A nanobody against a mycobacterial colicin D immunity protein domain

The target is a colicin D immunity protein domain-containing protein from Mycobacterium, possibly a single domain of it.

Target sequence: MTNDDVSRDRTAYLRQLALDSLNSYGGGFADLERVDRDLKSIIRSLNDVADPSWTSSLLRLWGQLEIIYALALDEERFRLSEEDEAYVQGVIAELRAKLRGYNLPPVRDTDEETR

Starting nanobody, numbered sequentially along the chain: EVQLVESGGGLVQAGGSLRLSCAASGSFGNVLLMRWYRQAPGKQRELVASIDNADRKFYVDSVKGRFTISRDNAENTLYLQMNSLKPEDTAVYYCWDFRRGGGLRKYWGQGTQVTVSS

This is the structural model for those sequences.
């Protein structure tokens, strides 16, 4: 197994872990808190092994979840309004799309196909 | 400290257009989220539209397709373009922002009156 194979396998694992966290989002403050925390940790780990441009775009999207989380904490309601919930769902959808759209490098050295 | 000043309100006939502006003064801090709210007589203040620091926009259903929120970061100004105005859009419109500057801060404007006559 080459260093490229290890990085590819690590990226694929972390990507799926992030997708699992996002896919389990059911709404509300407690779920937002969990997803915010999970994604922060996972994206930080992705920075070590994946394309920096891609991981930076994930961090920016995570930042938008953090904005709503911070607002909910500041207001001490521990609830999301309908509007904030809709905003969060939209950001989560973009995060899923960005994660799914990442092109992993080929696993075999002799593979001539790209994608 | 930041002050938000709304302008552009007024009296307009149904079907008309108005553009509201919200100028921030005294601050070049990092805005995280900006919103327009409105309050009609006898009603609670309600969200109209939001824009975040990545230009992601949200509109309540009653204004979708008619209103456009936008922001000019160089001028530190928030806008609300209101087209196809209806009498039910009559309200005081408030600018709001949520920003980082020595901690998390929320600021409200004093409001601008929009009156839509039939």
């Amino acid at each position: 197994m080459t260093n490229d194979d290890v990085s590819r396998d690590r990226t694929a694992y972390l990507r799926q872990l992030a997708l699992d966290s996002l896919n389990s989002y059911g709404g509300g403050f407690a779920d937002l808190e969990r997803v915010d925390r999970d994604l922060k940790s996972i994206i930080r780990s992705l920075n070590d092994v994946a394309d920096p441009s891609w991981t930076s775009s994930l961090l920016r999207l995570w930042g938008q979840l953090e904005i709503i989380y911070a607002l909910a904490l500041d207001e001490e309601r521990f609830r999301l309004s309908e509007e904030d919930e809709a905003y969060v769902q939209g950001v989560i959808a973009e995060l899923r799309a960005k994660l799914r759209g990442y092109n992993l490098p080929p696993v075999r050295d002799t593979d001539e196909e790209t994608r | 400290e930041v002050q938000l000043v709304e302008s552009g309100g007024g009296l307009v006939q149904a079907g008309g257009s108005l553009r509201l502006s919200c100028a921030a003064s005294g601050s070049f801090g990092n805005v995280l989220l900006m919103r327009w709210y409105r309050q009609a007589p006898g009603k609670q203040r309600e969200l109209v539209a939001s824009i975040d620091n990545a230009d992601r926009k949200f509109y309540v259903d009653s204004v979708k397709g008619r209103f456009t929120i936008s922001r000019d970061n160089a001028e530190n100004t928030l806008y609300l373009q209101m087209n196809s105005l209806k009498p039910e859009d009559t309200a005081v419109y408030y600018c709001w922002d949520f920003r980082r500057g020595g901690g998390l801060r929320k600021y409200w404007g004093q409001g601008t009156q929009v009156t839509v006559s039939s």

All structures and binding outcomes here are computed predictions, and none has been tested by experiment.

Trial 1. L33M/A54W/F58L edits the starting binder. Its Leu33, in CDR1, rests against target Ile67, while in CDR2 Ala54 grazes target Gln64 and Phe58 lies against target Glu83. Predicted engagement of the target by this variant intensifies, and it becomes the working design. Met33 reaches target Ile67, Ile68 and Tyr87, Trp54 covers Arg60 and Gln64, and Leu58 meets Glu83, Ala86 and Tyr87. The binder's Arg56 also gains a hydrogen bond to the backbone of target Gly90. Broader coverage of the target's helices probably explains the gain, though this trial cannot apportion it among the edits.

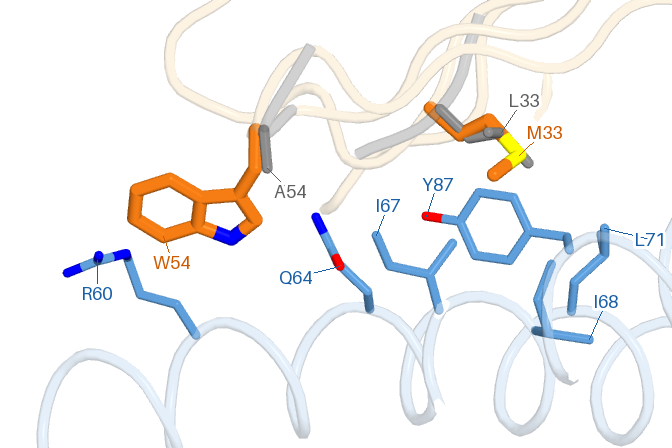
L33M and A54W near target Arg60, Gln64, Ile67, Ile68 and Tyr87, with old side chains gray, new ones orange and target residues blue. Dashes in these pictures mark polar contacts in a single prediction; the discussion ignores those that don't recur across predictions.

Trial 2. M33V/N53L/L58I replaces the binder's Met33, which touches target Ile67, Ile68 and Tyr87, Asn53 (CDR2), which brushes Ile67, and Leu58, which touches Glu83, Ala86 and Tyr87. When introduced into this binder, the edits severely impair predicted binding, and the working design stays. No reliable pose emerges, so new contacts cannot be read. Valine may be too short to span methionine's hydrophobic patch, but either of the other edits could be responsible.

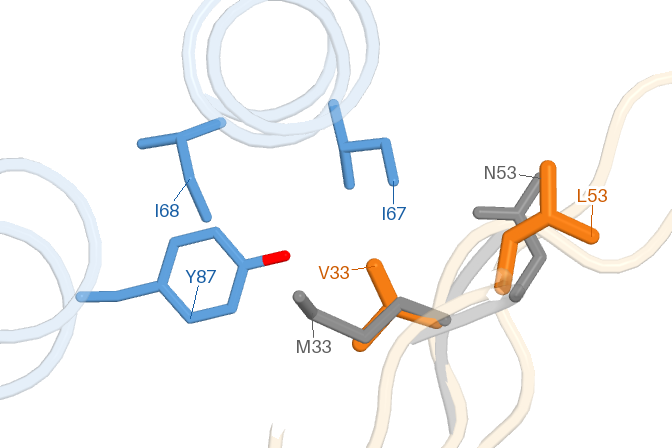
M33V and N53L overlaid on the earlier pose, with target Ile67, Ile68 and Tyr87.

Trial 3. R35V/F98V/L104Y alters the binder's Arg35, a CDR1 residue salt-bridged to target Asp84, and two CDR3 residues: Phe98, which sits against target Ala70 and Leu71, and Leu104, which skims Ala70 and Asp74. The predicted effect is strongly unfavorable for binding, and the edits are dropped. The variant cannot be placed on the target with confidence. Losing a charge pair and shrinking a hydrophobic side chain are both plausible causes, and neither can be separated from the added tyrosine.

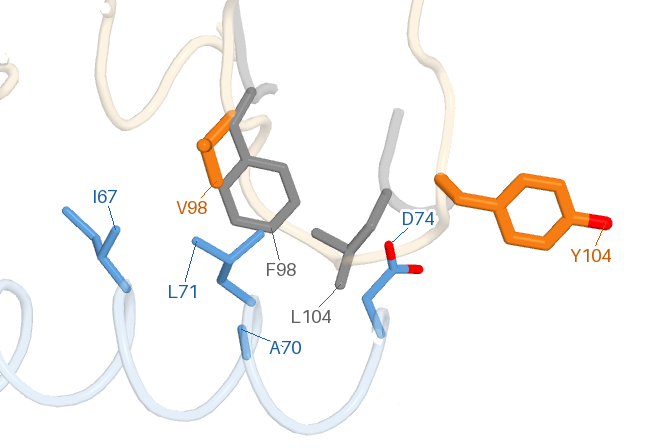
F98V and L104Y overlaid on the earlier pose, with target Ile67, Ala70, Leu71 and Asp74.

Trial 4. D52F replaces the binder's Asp52, a CDR2 residue that hydrogen-bonds to target Gln64 and Tyr87 and nestles against Gln64 and Ile67. By the model's reckoning, the variant is a far weaker binder than the working design, and it is set aside. Its pose is unresolved. Phenylalanine cannot accept those hydrogen bonds and needs much more room, so this site probably calls for a small polar group despite its hydrophobic neighbors.

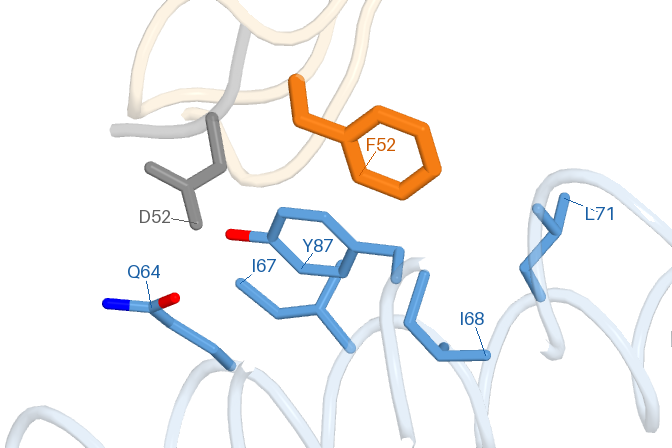
D52F with target Gln64, Ile67, Ile68, Leu71 and Tyr87.

Trial 5. K106L changes the binder's Lys106, in CDR3, which forms salt bridges with target Asp74 and Glu75. Under this edit, predicted affinity moves sharply downward, so lysine stays. No dependable binding geometry is found. Leucine offers the acidic pair neither a positive charge nor a hydrogen bond donor, which suggests that this electrostatic contact helps anchor the loop.

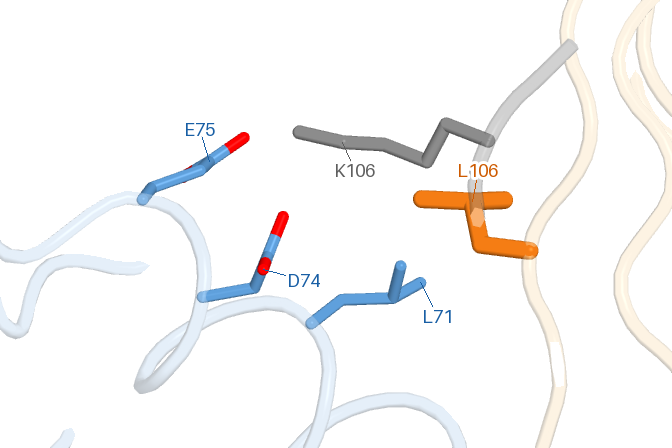
K106L with target Leu71, Asp74 and Glu75.

Trial 6. R56L/L58H/W96M starts with the binder's Arg56, in CDR2, which runs along target Gln64, Tyr87, Gly90 and Val91, hydrogen-bonds to the Gly90 backbone and pairs with Glu94. Leu58 touches target Glu83, Ala86 and Tyr87, and Trp96, in CDR3, touches Leu71. Predicted engagement of the target wanes greatly, and the variant is discarded. The model settles on no convincing arrangement. Leucine cannot reproduce arginine's reach or polar bonds, a likely cost, although the other edits may also disturb packing.

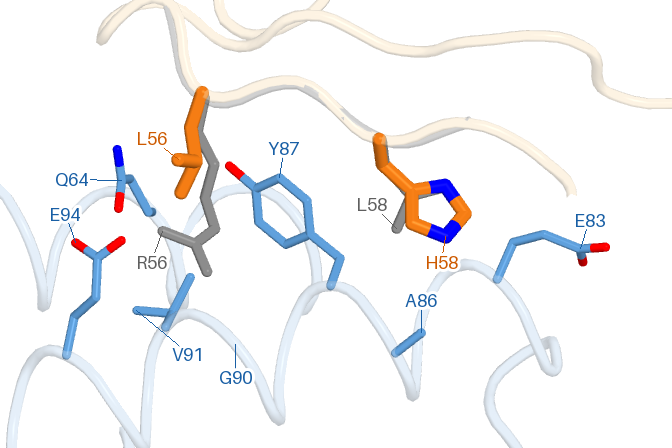
R56L and L58H overlaid on the earlier pose, with target Gln64, Glu83, Ala86, Tyr87, Gly90, Val91 and Glu94.

Trial 7. D52K/W96Y/L104Y replaces the binder's Asp52, the hydrogen-bonding partner of target Gln64 and Tyr87, along with Trp96, against Leu71, and Leu104, at the edge of Ala70 and Asp74. Introduced together, the edits badly impair predicted binding and are not kept. The complex is too uncertain to inspect. Lysine is longer than aspartate and opposite in charge, so the result fits the preference suggested by D52F, but the tyrosines may share the blame.

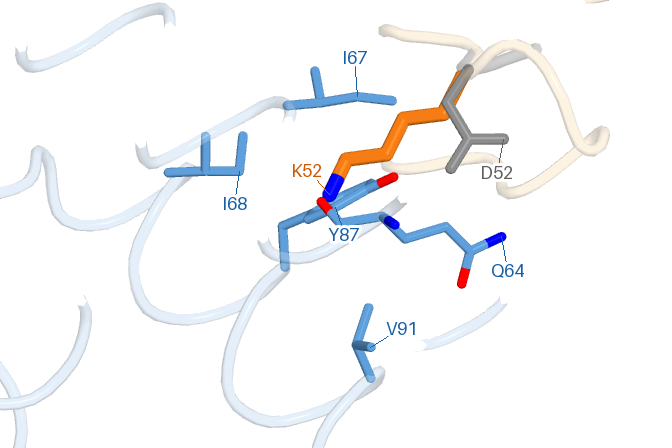
D52K overlaid on the earlier pose, with target Gln64, Ile67, Ile68, Tyr87 and Val91.

Trial 8. R35E/L58I/F98H changes the binder's Arg35, paired with target Asp84, Leu58, against Glu83, Ala86 and Tyr87, and Phe98, against Ala70 and Leu71. The computed effect on binding is heavily unfavorable, and the working design stands. No trustworthy pose is available. In the earlier geometry, Glu35 would face a like charge and His98 would bring a polar ring to a nonpolar patch. Either could hurt, as could isoleucine's different branching.

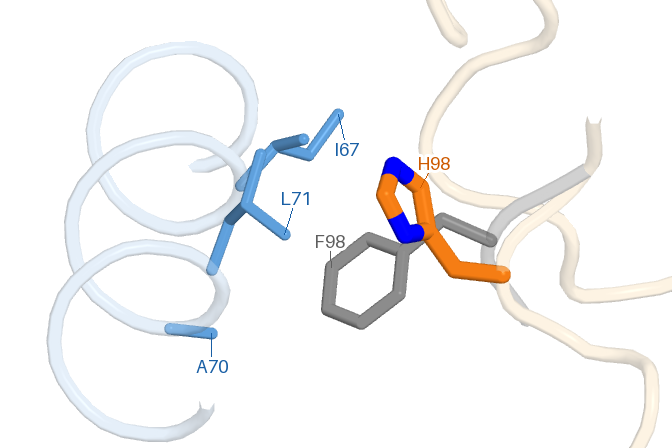
F98H overlaid on the earlier pose, with target Ile67, Ala70 and Leu71.

Trial 9. L58N puts an amide in place of the binder's Leu58, which contacts target Glu83, Ala86 and Tyr87. The model rates the variant a weaker binder than the working design, so leucine remains. Asn58 holds no lasting contact, and the pose shifts. The binder's Met33 loses target Ile68 and Tyr87, and Arg35 loses its bridge to Asp84. Meanwhile, the binder's Arg100 pairs with target Glu66, Leu104 meets Leu73 and Lys106 leans against Asp74, evidently without making up the loss. Leucine's nonpolar contact seems to hold this side of the binder in place.

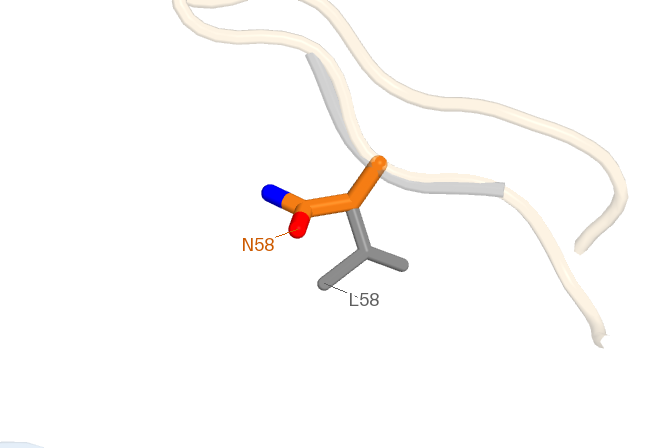
L58N with the earlier binder overlaid on the new pose, and no target residue near enough to draw.

Trial 10. F98I/L104F/K106L is confined to CDR3, where the binder's Phe98 contacts target Ala70 and Leu71, Leu104 lightly meets Ala70 and Asp74, and Lys106 pairs with Asp74 and Glu75. Under these edits, predicted affinity falls steeply, and none is retained. The binder's placement is again uncertain. K106L alone has a similar effect in trial 5, so little can be concluded about the other edits except that they do not rescue it.

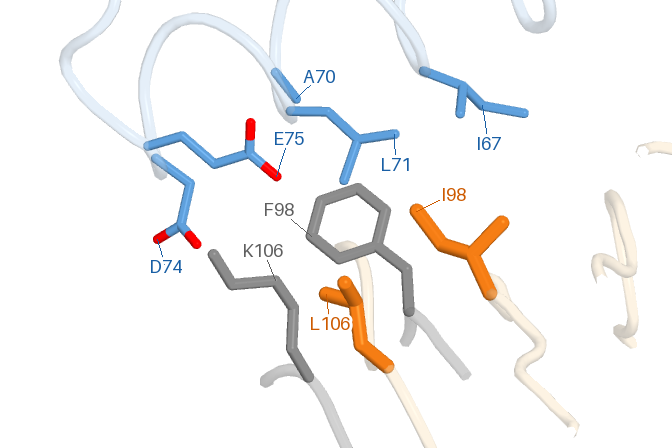
F98I and K106L with target Ile67, Ala70, Leu71, Asp74 and Glu75.

Trial 11. K57T changes the binder's Lys57, a CDR2 residue with no persistent target contact. Predicted engagement of the target intensifies, and K57T joins the working design. Thr57 also stays clear of the target, so contacts do not explain the gain. One possibility is that threonine, which suits β-strands, steadies the neighboring Arg56 and Leu58.

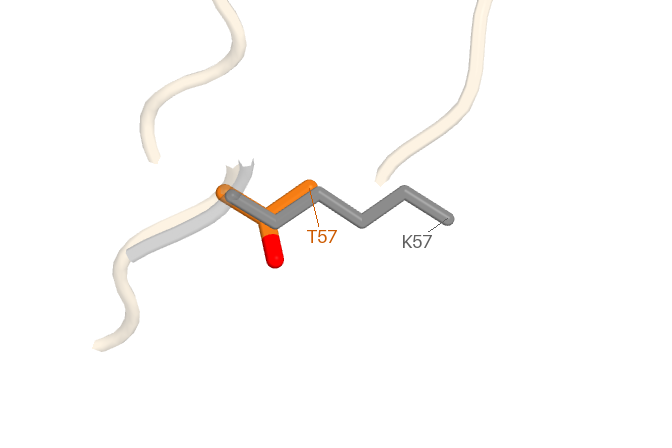
K57T, with no target residue near enough to draw.

Trial 12. L58F restores the starting residue in place of the binder's Leu58, which touches target Glu83, Ala86 and Tyr87. When introduced into this binder, the edit greatly impairs predicted binding and is dropped. Phe58 keeps only Ala86, and the binder's Trp54 loses target Gln64. The rigid ring apparently fits less well and disturbs CDR2. Together with L58N, this suggests that both shape and hydrophobicity matter here, and that F58L probably contributes to the gain in trial 1.

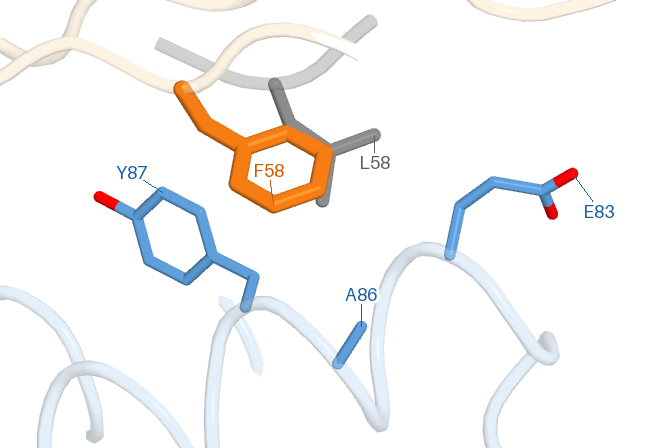
L58F with target Glu83, Ala86 and Tyr87.

Trial 13. L32I swaps the binder's Leu32, a CDR1 residue resting on target Ile67, for its isomer. The predicted effect is very unfavorable for binding, so Leu32 is kept. No credible pose results, and the contacts do not explain so large a loss. Isoleucine branches closer to the backbone, which might alter the loop's shape or its fit against Ile67.

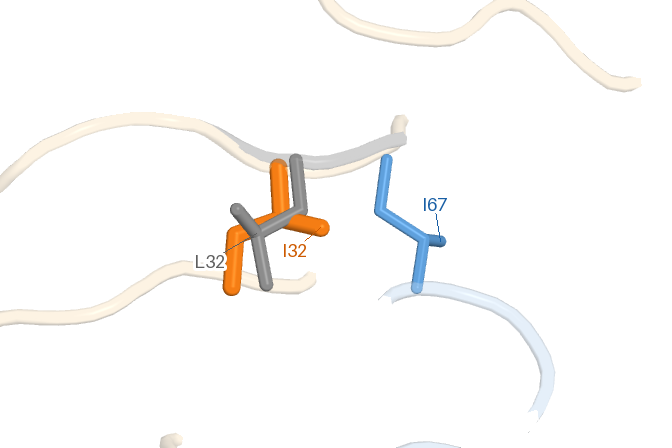
L32I with target Ile67.

Trial 14. K106H replaces the binder's Lys106, which bridges to target Asp74 and Glu75. By the model's reckoning, this is a weaker binder than the working design, and it is not carried forward. His106 hydrogen-bonds to Asp74 and the binder's Phe98 gains contact with that residue, but the salt bridges are gone. Shorter and mostly neutral, histidine seems a partial substitute, consistent with a milder loss than leucine causes.

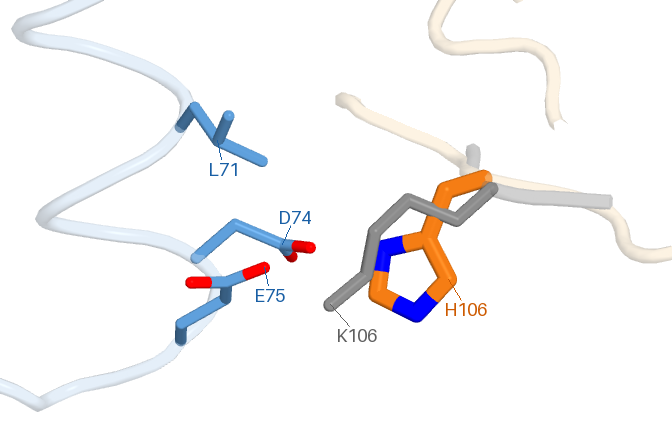
K106H with target Leu71, Asp74 and Glu75.

Trial 15. R35W/L58M/F98M replaces the binder's Arg35, the partner of target Asp84, Leu58, beside Glu83, Ala86 and Tyr87, and Phe98, beside Ala70 and Leu71. Under these edits, computed affinity moves far downward, and the working design is unchanged. The model cannot dock the variant convincingly. Tryptophan gives up the salt bridge and adds bulk, a plausible cause. However, every trial that changes Arg35 also changes Phe98, so their roles remain entangled.

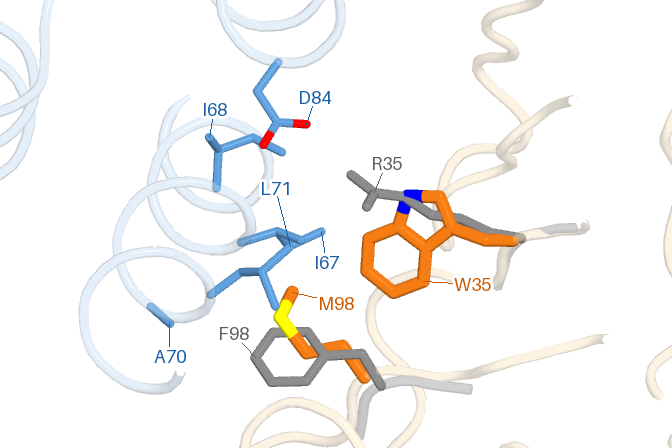
F98M and R35W overlaid on the earlier pose, with target Ile67, Ile68, Ala70, Leu71 and Asp84.

Trial 16. G29S/R100K/K106R changes the binder's Gly29 (CDR1), which has no regular target contact, Arg100 (CDR3), which grazes target Glu66 and Ala70, and Lys106, which pairs with Asp74 and Glu75. Predicted engagement of the target intensifies, and the variant becomes the working design. Neither Ser29 nor Lys100 holds a stable contact. Arg106 keeps the salt bridges, lies along Leu71, Asp74 and Glu75, and hydrogen-bonds to the Asp74 backbone. Its broad guanidinium group is the likeliest source of the gain, though no variant isolates it.

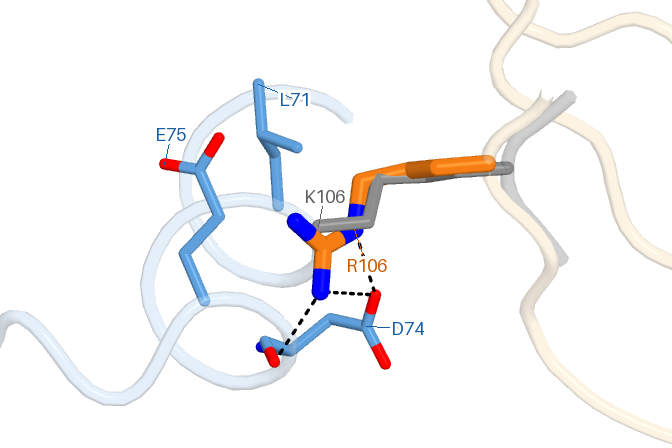
K106R with target Leu71, Asp74 and Glu75.

The best design overall carries G29S/L33M/A54W/K57T/F58L/R100K/K106R. It has a confidently modelled interface and is predicted to bind far better than the start.

Final sequence: EVQLVESGGGLVQAGGSLRLSCAASGSFSNVLMMRWYRQAPGKQRELVASIDNWDRTLYVDSVKGRFTISRDNAENTLYLQMNSLKPEDTAVYYCWDFRKGGGLRRYWGQGTQVTVSS

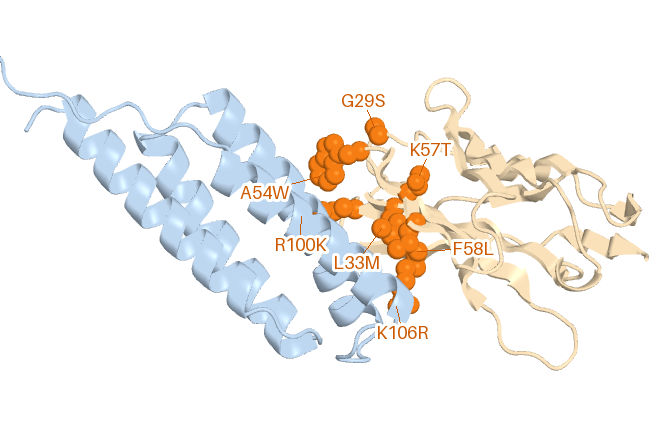
The final complex, with the target pale blue, the binder pale orange and the side chains that differ from the start as orange spheres.

The predictions favor a binder that covers the target's helical patch of Ile67, Ile68, Ala70, Leu71 and Tyr87 with well-fitted nonpolar side chains. Here those are Leu32, Met33, Trp96 and Phe98, with Leu58 against target Glu83, Ala86 and Tyr87, and Trp54 extending to Arg60, Gly63 and Gln64. Within this surface, they favor the small, polar Asp52 as a hydrogen-bonding partner for target Gln64 and Tyr87. Around it, long basic side chains meet the target's acids: Arg35 with Asp84, Arg56 with Glu94, and Arg106 with Asp74 and Glu75. Away from the contacts, threonine is preferred to lysine at binder position 57.

Single edits argue against leucine or histidine at binder position 106, a bulky aromatic at 52, asparagine or phenylalanine at 58, and even isoleucine at 32. Replacing Arg35, Arg56, Trp96 or Phe98 also looks risky in these predictions, though that evidence comes only from combined edits.